The target is a DUF1878 domain-containing protein from the bacterium Priestia; "DUF" marks a domain of unknown function. The chain shown may be one domain of a longer protein.

Target sequence: MDEQLLKRLDLIEYRQELLFRNDNFSRFIFQNNITRQQEEEIKELLESLAERLENNVLISKNSYETKFYEICPQSKYLYHDAENIIKSLCEDGQYIEVFIALYGGDSLKHKDYIDKLIKNNAVI

The binder is a 66-residue miniprotein built mainly from two helices joined by a short loop. It is the first incumbent, meaning the design every new mutant must beat.

Starting binder sequence: SRPLRRAERARRDALRAHDDWKRALDNLGRSVTREELQRALQKLVRDWIRFRKALSRYRAWKRANQ

Here is the predicted structure of the unmutated complex.
Amino acid sequence: MDEQLLKRLDLIEYRQELLFRNDNFSRFIFQNNITRQQEEEIKELLESLAERLENNVLISKNSYETKFYEICPQSKYLYHDAENIIKSLCEDGQYIEVFIALYGGDSLKHKDYIDKLIKNNAVI
Amino acid sequence: SRPLRRAERARRDALRAHDDWKRALDNLGRSVTREELQRALQKLVRDWIRFRKALSRYRAWKRANQ
Repeated sequence: MDEQLLKRLDLIEYRQELLFRNDNFSRFIFQNNITRQQEEEIKELLESLAERLENNVLISKNSYETKFYEICPQSKYLYHDAENIIKSLCEDGQYIEVFIALYGGDSLKHKDYIDKLIKNNAVI
Repeated sequence: SRPLRRAERARRDALRAHDDWKRALDNLGRSVTREELQRALQKLVRDWIRFRKALSRYRAWKRANQ
């Protein structure tokens, strides 16, 4: 069987799994044709950033975005994809501190978004 | 009981951390210089992580106490 055909079948099967999961992150993955391997690498990158923040180590927007577009070269022509994938996870309550650290200083416009995001996830 | 008292402590820690991140968010909005902004962001991140951990402990102990 052609190796390219096997890769296409895996991608199709993965996209069916994404439709079943149907959370904000899975929809972003589906819409941007991100592969299973790319998702795994993105998750590892985000988890490493979260660990650095837990240890009081600074993280960099430029470094994150460089690594993201190395993982997902198909996204380099789509503005804000690196930011939007984190937002999709934040809307499900994940990686909020990573978003704040990377993008919280970009504008006062992000202050309103951060306030809304935190309030939705700060229910005791 | 011990689980209930731990849940109450975790709840109080979460409420305290909630007040701290609210102050940090306000300070972020008042920051003028890049250095002020960077310090305010670092504080907000720290206070939010503290809150997230305290809330997680509260919810875990609350489940264990049902």

The site on the target is a largely greasy surface with charged residues around it. Helices supply L53, I96, I100, A101, I114 and I118, along with the acidic E54, E97 and D115 and the basic K111. Loops add L58, the glycines G104 and G105, and the tail segment A122, V123 and I124. At the start, the binder's second helix covers much of this surface with L41, L44, V45, W48, I49 and F51, while its first helix contributes L15, W21 and L25.

No binding has been measured here: the complexes are computer models, and each verdict on binding is a prediction drawn from them.

## Mutant 1: R11Y, L37N, W48L

Could you kindly advise me whether R11Y, L37N and W48L together weaken or strengthen the binder's grip on the target?

Neither; the predicted grip is essentially unchanged, and the incumbent stays. On helix 1, R11 only grazes the target's I124, whereas Y11 rests firmly against it. On helix 2, N37 keeps the contact with G105 that L37 has. W48 spans I96, E97, I118, N121 and A122, but L48 keeps only I118. Elsewhere, the binder's K22 gains a salt bridge with D115 and L15 loses I124. Perhaps the new contacts offset the lost ones, but the trio cannot show what each substitution does alone.

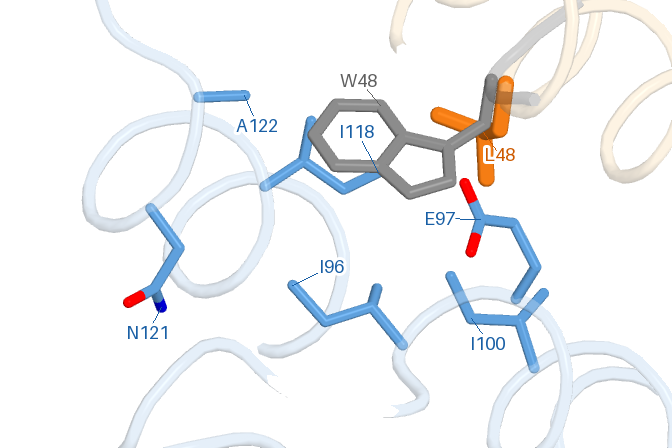
Close-up of W48L, with the old side chain in gray, the new one in orange and the target's I96, E97, I100, I118, N121 and A122 in blue. Throughout, dashed lines are the polar contacts of just the one model drawn; some don't hold up in repeat predictions, and the text doesn't count them.

## Mutant 2: R46Y, F51L, R52K

Would R46Y, F51L and R52K likely compromise the hold of the binder on the target?

Yes, the hold is predicted to be poorer, and the incumbent remains. All three positions are on helix 2. F51 sits against A122 and I124; L51 makes only glancing contact with I118 and A122. R52 forms salt bridges with both E54 and E97, while K52 keeps only the one with E97. R46 has a faint contact with N56 that Y46 does not hold. The lost contacts with the greasy tail and with E54 may both contribute, but the mutant does not separate them.

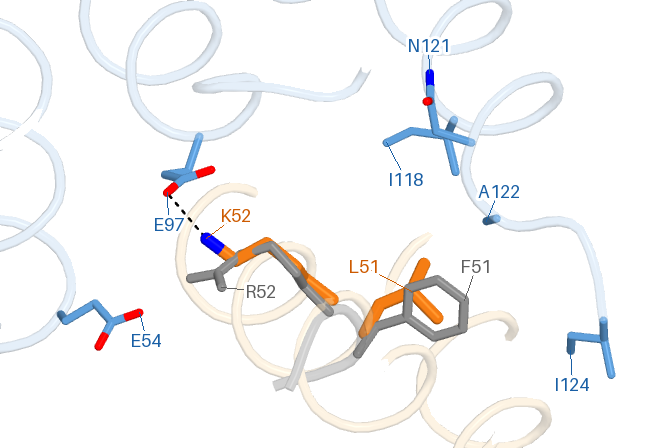
Close-up of R52K and F51L, with the target's E54, E97, I118, N121, A122 and I124.

## Mutant 3: R46K, I49A, L55F

Is the predicted binding lower or higher after R46K, I49A and L55F?

Much lower, so the incumbent is kept. In the incumbent, I49 on helix 2 lies against L53 and E97, L55 further along meets I124, and R46 just reaches N56. The model does not settle on a trustworthy placement for the mutant, so there are no new contacts to interpret. One plausible factor is I49A, since alanine offers much less greasy surface to L53 than isoleucine does. The other two substitutions may matter as well.

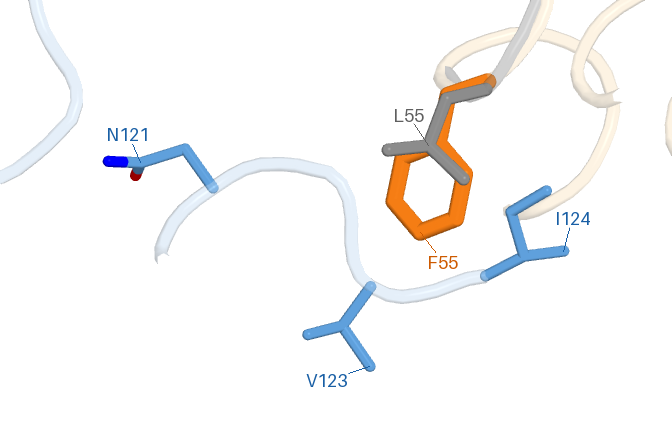
Close-up of L55F, with the variant laid onto the earlier design's pose, near the target's N121, V123 and I124.

## Mutant 4: L28Y, G29S, I49H

What is the likely effect of combining L28Y, G29S and I49H?

A large loss in predicted binding; the incumbent stands. L28 and G29 lie in the loop between the helices, where they have only slight contact with G104 and K111. I49 is more involved, resting on L53 and E97 from helix 2. Again the predicted placement is too uncertain to show what the new residues do. Histidine is more polar than isoleucine and may suit the greasy L53 less well, but the loop changes cannot be ruled out as causes.

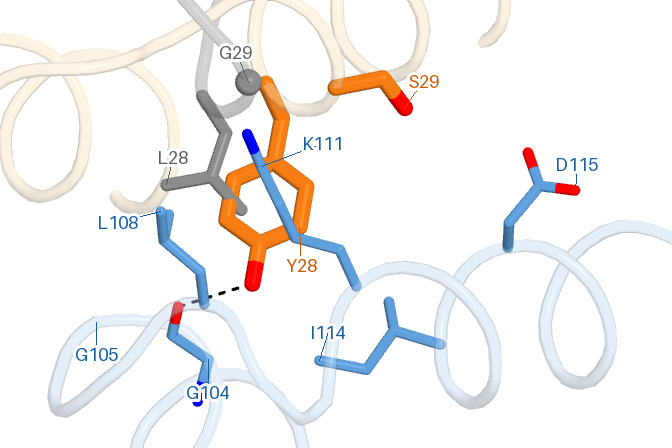
Close-up of L28Y and G29S, with the target's G104, G105, L108, K111, I114 and D115.

## Mutant 5: L37F

Might the L37F variant be expected to bind the target more poorly?

Yes, poorer binding is predicted, and the incumbent is retained. Position 37 is near the start of helix 2, beside the target's G105. Both leucine and phenylalanine touch that glycine, and the binder's R52 even gains a contact with E97. The listed contacts therefore do not account for the loss. The larger phenylalanine may simply fit this spot less well, which is an inference rather than something the model shows directly.

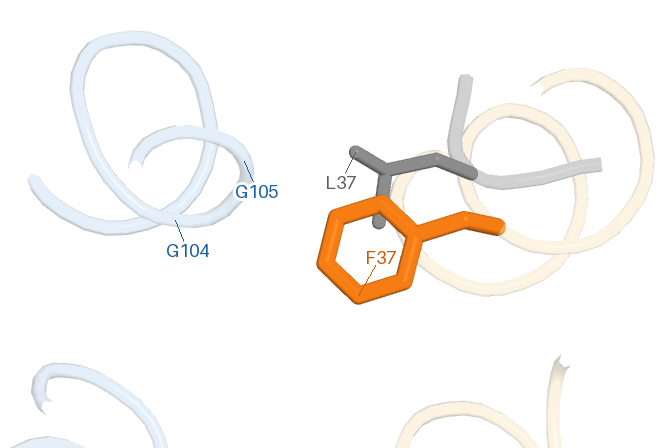
Close-up of L37F, with the target's G104 and G105.

## Mutant 6: V45P

If V45P went into the binder, would the complex with the target be more or less stable?

Far less stable, according to the prediction, so V45 stays. This valine is in the middle of the binding face of helix 2, against L53, I100 and A101. The proline mutant has no reliably predicted placement. The likely reason is well-known chemistry: proline is a poor fit inside a helix, so the substitution probably disturbs the helix that carries much of the interface, as well as replacing one side chain.

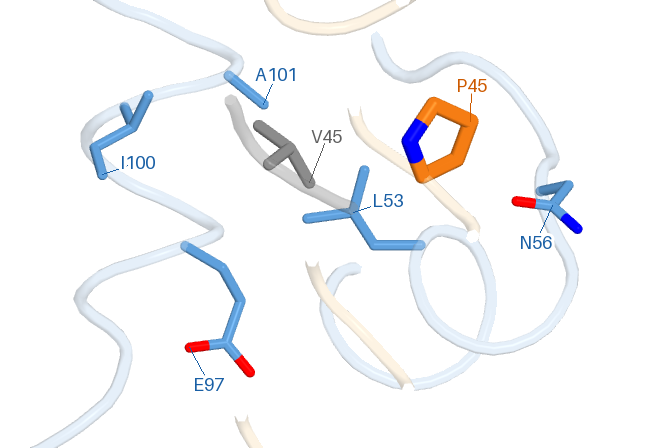
Close-up of V45P, with the variant laid onto the earlier design's pose, near the target's L53, N56, E97, I100 and A101.

## Mutant 7: L41F

Could you kindly advise me whether L41F weakens or strengthens the binder's grip on the target?

It strengthens it by a large margin, as predicted, and this mutant becomes the new incumbent. L41, on helix 2, touches I100 and G104. F41 touches those two plus A101 and G105. The binder also shifts its pose: E8 now meets I124, the side chain of R11 hydrogen-bonds to the backbone of A122, and L15 moves from I124 to A122. In exchange, W21 loses I118 and L37 loses G105. The larger aromatic ring probably covers more of the greasy surface, though the shift may contribute too.

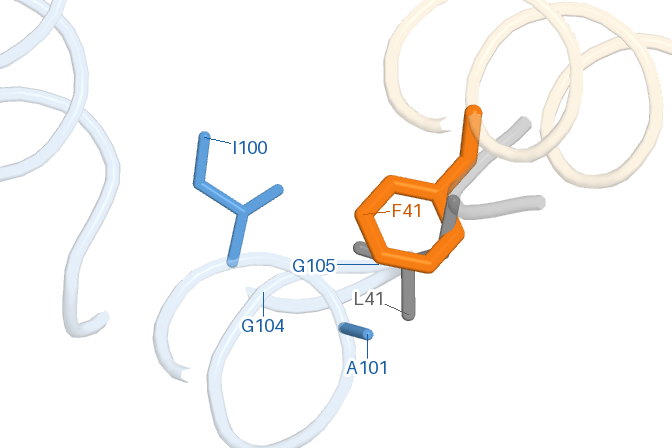
Close-up of L41F, with the target's I100, A101, G104 and G105.

## Mutant 8: L37Q

Would L37Q likely compromise the hold of the binder on the target?

Yes, severely, by the prediction; the incumbent with F41 stays. After the shift in pose, L37 has no steady contact with the target, so the loss cannot be traced to a broken one. The glutamine mutant has no dependable placement either. Polarity alone is not a safe explanation, because asparagine at this position was part of a mutant that ranked level. The contacts leave this result unexplained.

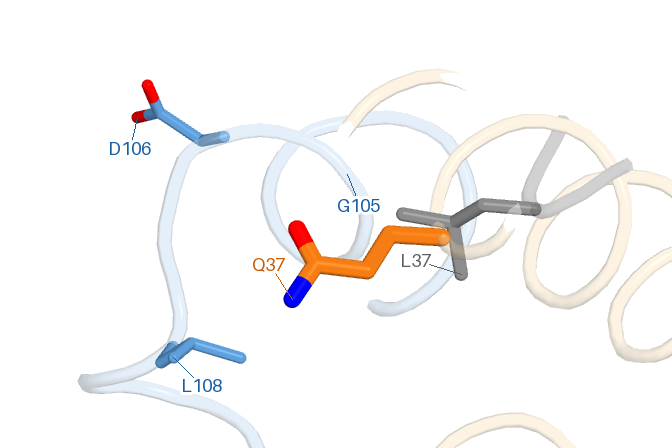
Close-up of L37Q, with the target's G105, D106 and L108.

## Mutant 9: W48E

Is the predicted binding of the binder lower or higher after W48E?

Far lower, and W48 is kept. This tryptophan is one of the broadest contacts on helix 2, reaching I96, E97, I118, N121 and A122. With glutamate there, the model finds no convincing placement. The likely problem is that a negatively charged side chain replaces a large aromatic one on a mostly greasy patch that also includes the acidic E97.

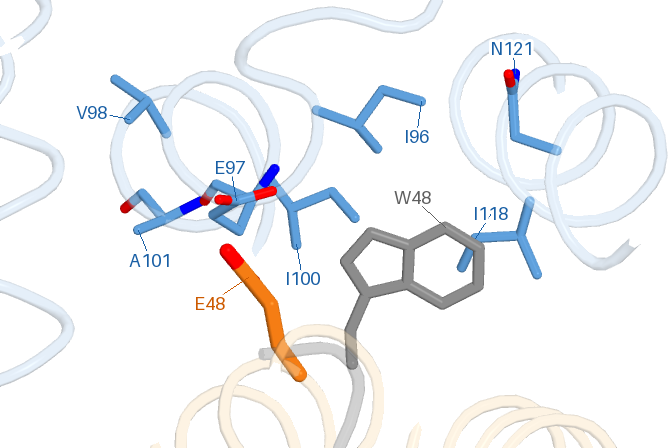
Close-up of W48E, with the variant laid onto the earlier design's pose, near the target's I96, E97, V98, I100, A101, I118 and N121.

## Mutant 10: W48E, R52F, S56N

What is the likely effect of W48E, R52F and S56N together?

A large loss in predicted binding, so none of the three is carried forward. W48 has its wide contact, R52 one helical turn later only lightly meets G93, E97 and N121, and S56 has no steady contact. No trustworthy placement emerges for the mutant. Since W48E alone is also predicted to do great harm, it is a sufficient explanation; this mutant says little about the other two substitutions.

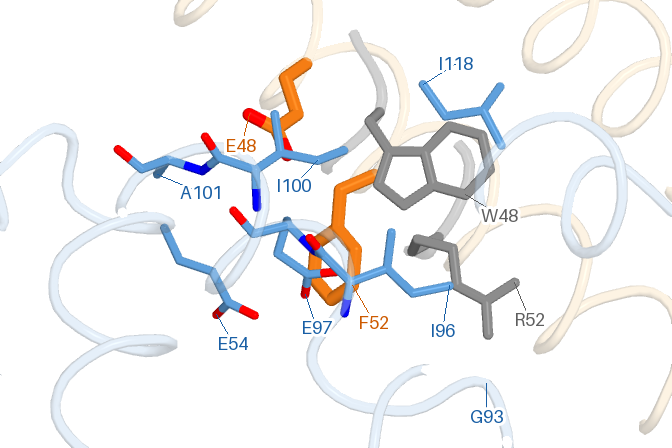
Close-up of W48E and R52F, with the variant laid onto the earlier design's pose, near the target's E54, G93, I96, E97, I100, A101 and I118.

## Mutant 11: R52F

Might the R52F variant be expected to bind the target more poorly?

Yes, much more poorly, by prediction, and R52 remains. The arginine has only light contact with G93, E97 and N121 in the incumbent. F52 settles against I96, and the neighboring F51 gains I124, so on contacts alone the mutant looks no worse. One possible reason is the loss of a positive charge near the acidic E97, but the size of the drop is not explained by what the model shows.

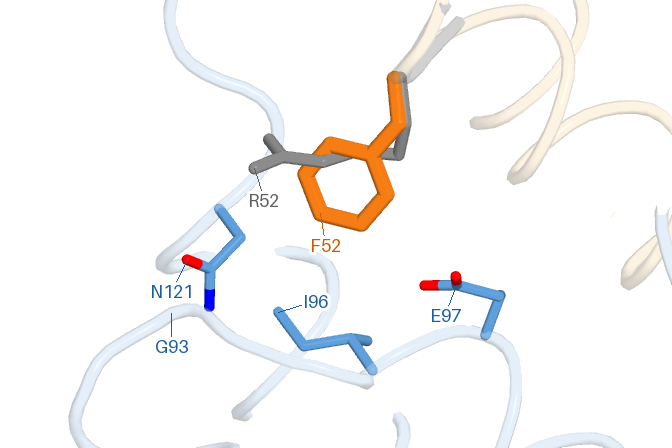
Close-up of R52F, with the target's G93, I96, E97 and N121.

## Mutant 12: F51M

If F51M went into the binder, would the complex with the target be more or less stable?

Much less stable, the model predicts, so F51 stays. Here the phenylalanine on helix 2 rests against A122, and methionine touches the same residue. The contact list therefore gives no clear cause. Both side chains are greasy, but only phenylalanine is aromatic, so the flat ring may suit this part of the target's tail better.

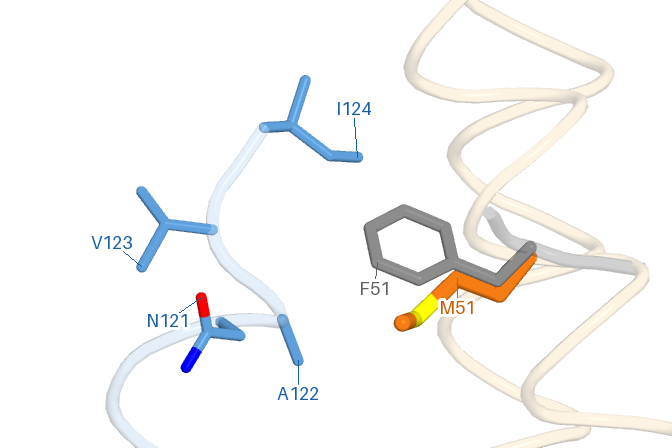
Close-up of F51M, with the target's N121, A122, V123 and I124.

## Mutant 13: H18L, W21R, W48E

Could you kindly advise me whether H18L, W21R and W48E weaken or strengthen the binder's grip?

They weaken it greatly, as predicted, and the incumbent holds. On helix 1, H18 hydrogen-bonds to D115 and also touches I118; L18 keeps only I118. W21 touches I114, while R21 finds no steady partner. On helix 2, E48 reaches I96, E97 and I100, which puts its negative charge close to that of E97. The pose shifts, and E8 and R11 lose their contacts with the target's tail. Repulsion between E48 and E97 is a likely factor, alongside the losses on helix 1.

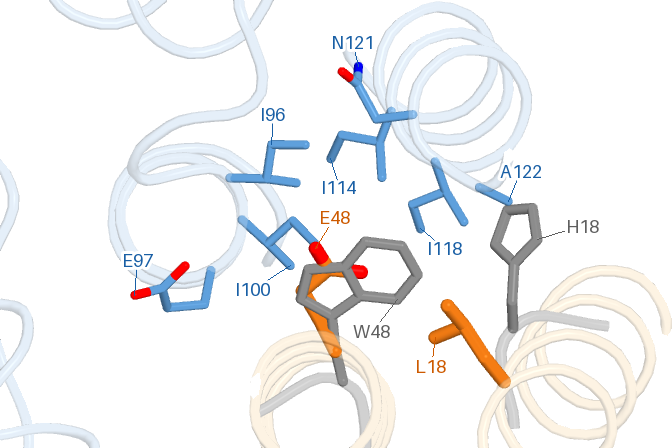
Close-up of W48E and H18L, with the target's I96, E97, I100, I114, I118, N121 and A122.

## Mutant 14: L4M, E8S, L37F

Would L4M, E8S and L37F likely compromise the hold of the binder on the target?

Yes, badly, by the prediction; the incumbent is unchanged. L4, near the start of helix 1, has a slight contact with I124, and E8 has a firmer one with the same residue. L37 has no steady contact. The mutant's placement is too uncertain to interpret. Serine is shorter than glutamate and may reach I124 less well, but L37F also scored poorly alone in the earlier background, so the blame cannot be divided.

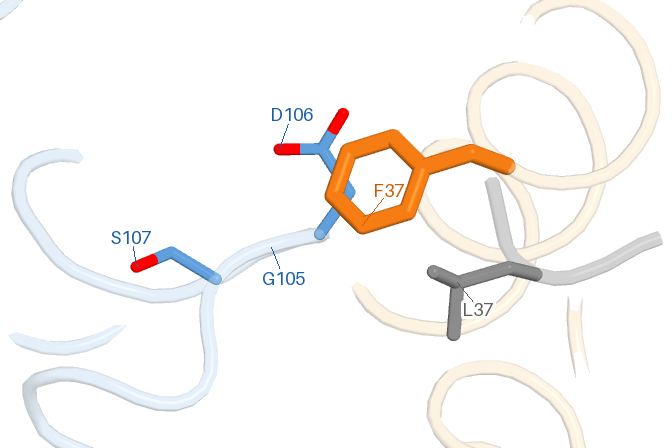
Close-up of L37F, with the variant laid onto the earlier design's pose, near the target's G105, D106 and S107.

## Mutant 15: S56N

Is the predicted binding of the binder lower or higher after S56N?

Neither; it is essentially the same, and S56 is kept. This position is late on helix 2 and has no steady target contact with either residue. The hydrogen bond between the binder's H18 and D115 disappears from the model, yet the ranking hardly changes. A swap between two polar residues away from the interface would be expected to matter little.

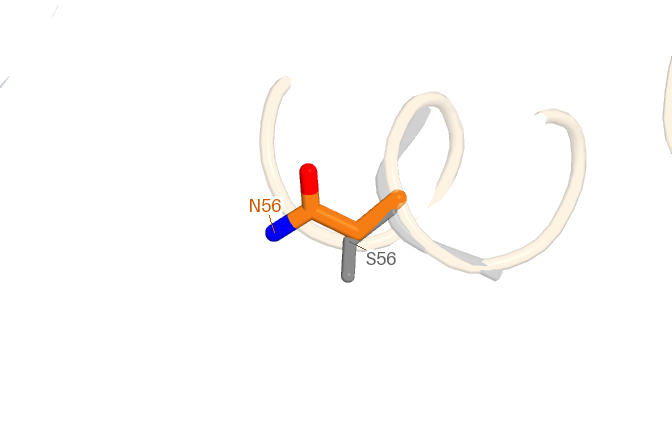
Close-up of S56N, where no target residue is close enough to be drawn.

## Mutant 16: R11W, L28K, R34H

What is the likely effect of R11W, L28K and R34H together?

A loss in predicted binding, so the incumbent continues. This is surprising from the contacts. W11 keeps the side-chain hydrogen bond to the backbone of A122 and the contact with I124, and adds contact with A122 itself. K28 and H34 both gain hydrogen bonds at D106, and R52 gains salt bridges with E54 and E97. Nothing in this list explains the drop; it is a reminder that more contacts do not guarantee a better prediction.

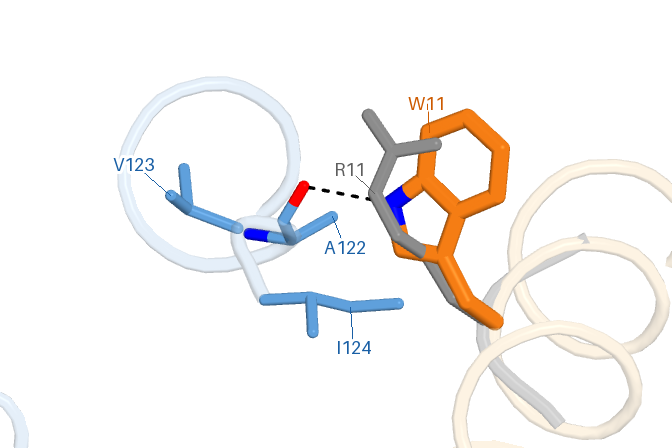
Close-up of R11W, with the target's A122, V123 and I124.

## Mutant 17: L55M

Might the L55M variant be expected to bind the target more poorly?

No; predicted binding is similar, and L55 stays in the incumbent. Leucine and methionine at this helix 2 position both rest against I124. The hydrogen bond from H18 to D115 is lost here too, again with little apparent cost. The likely reason for the tie is that both side chains are greasy and of similar size.

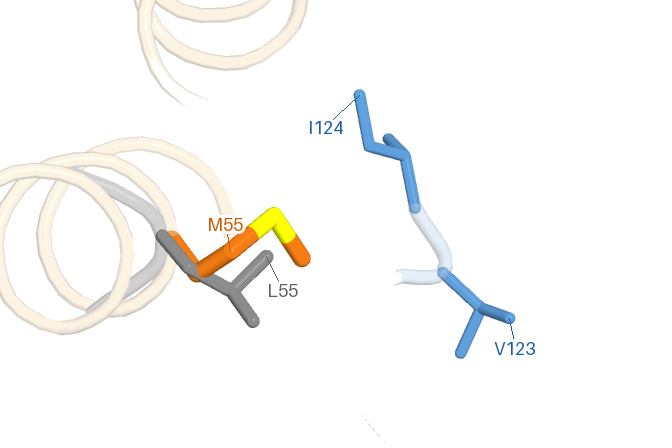
Close-up of L55M, with the target's V123 and I124.

## Mutant 18: W21E, R46S, W48N

If W21E, R46S and W48N went into the binder, would the complex with the target be more or less stable?

Far less stable, as predicted, and the incumbent keeps both tryptophans. W21 on helix 1 touches I114, W48 on helix 2 covers its broad patch, and R46 has a faint contact with N56. The mutant gets no dependable placement. Replacing two large aromatic residues with small or charged polar ones probably removes much of the greasy contact, though the share of each substitution is unknown.

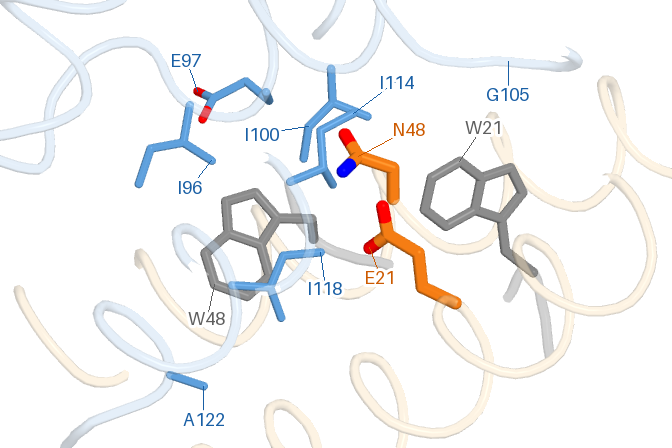
Close-up of W48N and W21E, with the variant laid onto the earlier design's pose, near the target's I96, E97, I100, G105, I114, I118 and A122.

## Mutant 19: H18Q, F41L, L44F

Could you kindly advise me whether H18Q, F41L and L44F weaken or strengthen the binder's grip on the target?

They strengthen it, by a plain margin in the prediction, and this mutant replaces the incumbent. Q18 keeps the hydrogen bond to D115 and the contact with I118. L41 returns to touching just I100 and G104. L44 touches only I118, but F44 reaches I100, I114 and I118. The side chain of W21 also gains a hydrogen bond to the backbone of G104. The larger ring at 44 may make up for the smaller residue at 41, though the three changes were not tested apart.

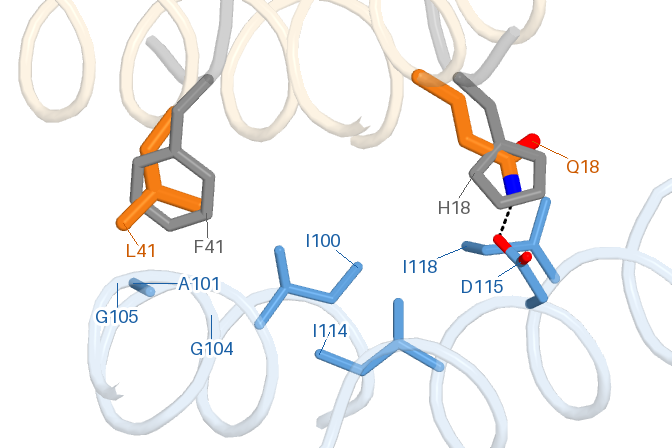
Close-up of F41L and H18Q, with the target's I100, A101, G104, G105, I114, D115 and I118.

## The overall best

The last mutant is the best design, predicted to bind far better than the start. Because position 41 is leucine again, it differs from the starting binder only by H18Q and L44F.

Best binder sequence: SRPLRRAERARRDALRAQDDWKRALDNLGRSVTREELQRALQKFVRDWIRFRKALSRYRAWKRANQ

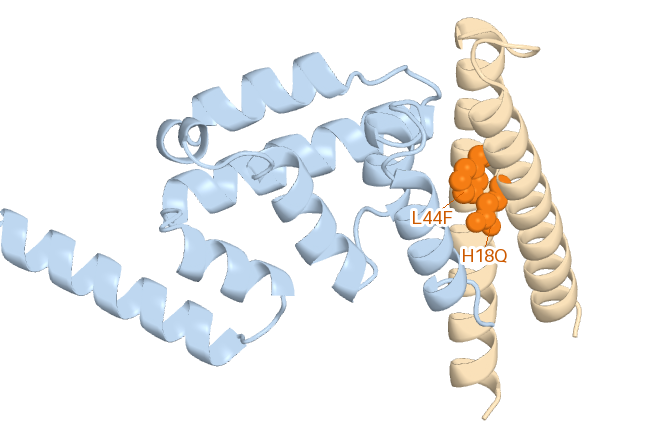
The whole final complex, with the target in pale blue, the binder in pale orange and the side chains that differ from the start shown as orange spheres.

## What this target wants from a binder

The predictions favor a greasy, partly aromatic face on helix 2. Position 48 is the clearest case: tryptophan covers I96, I118 and A122, and glutamate is predicted to be very costly even alone. Asparagine appears only in a losing combination, while leucine appears in one that ties. Position 51 favors phenylalanine against the target's tail, since methionine alone does much worse. Position 45 should not be proline, and position 49 probably needs a greasy residue, although alanine and histidine were tried only alongside other changes.

Positions 41 and 44 face the region around I100 and appear to be linked. Phenylalanine at 41 helps greatly by itself, yet the best design has leucine there and phenylalanine at 44. At least one large ring here seems useful. At 55, leucine and methionine do equally well against I124.

Charge matters at the edges. Arginine is favored at 52, near E54, E97 and N121; phenylalanine alone is much worse, and lysine was in a losing combination. Acidic side chains are best kept away from E97. On helix 1, a polar residue at 18 can meet D115, and tryptophan at 21 looks worth keeping, though its replacements were never tested alone.

Leucine is the safest choice at 37, for reasons the contacts do not reveal. Position 56 faces away from the target and tolerates change.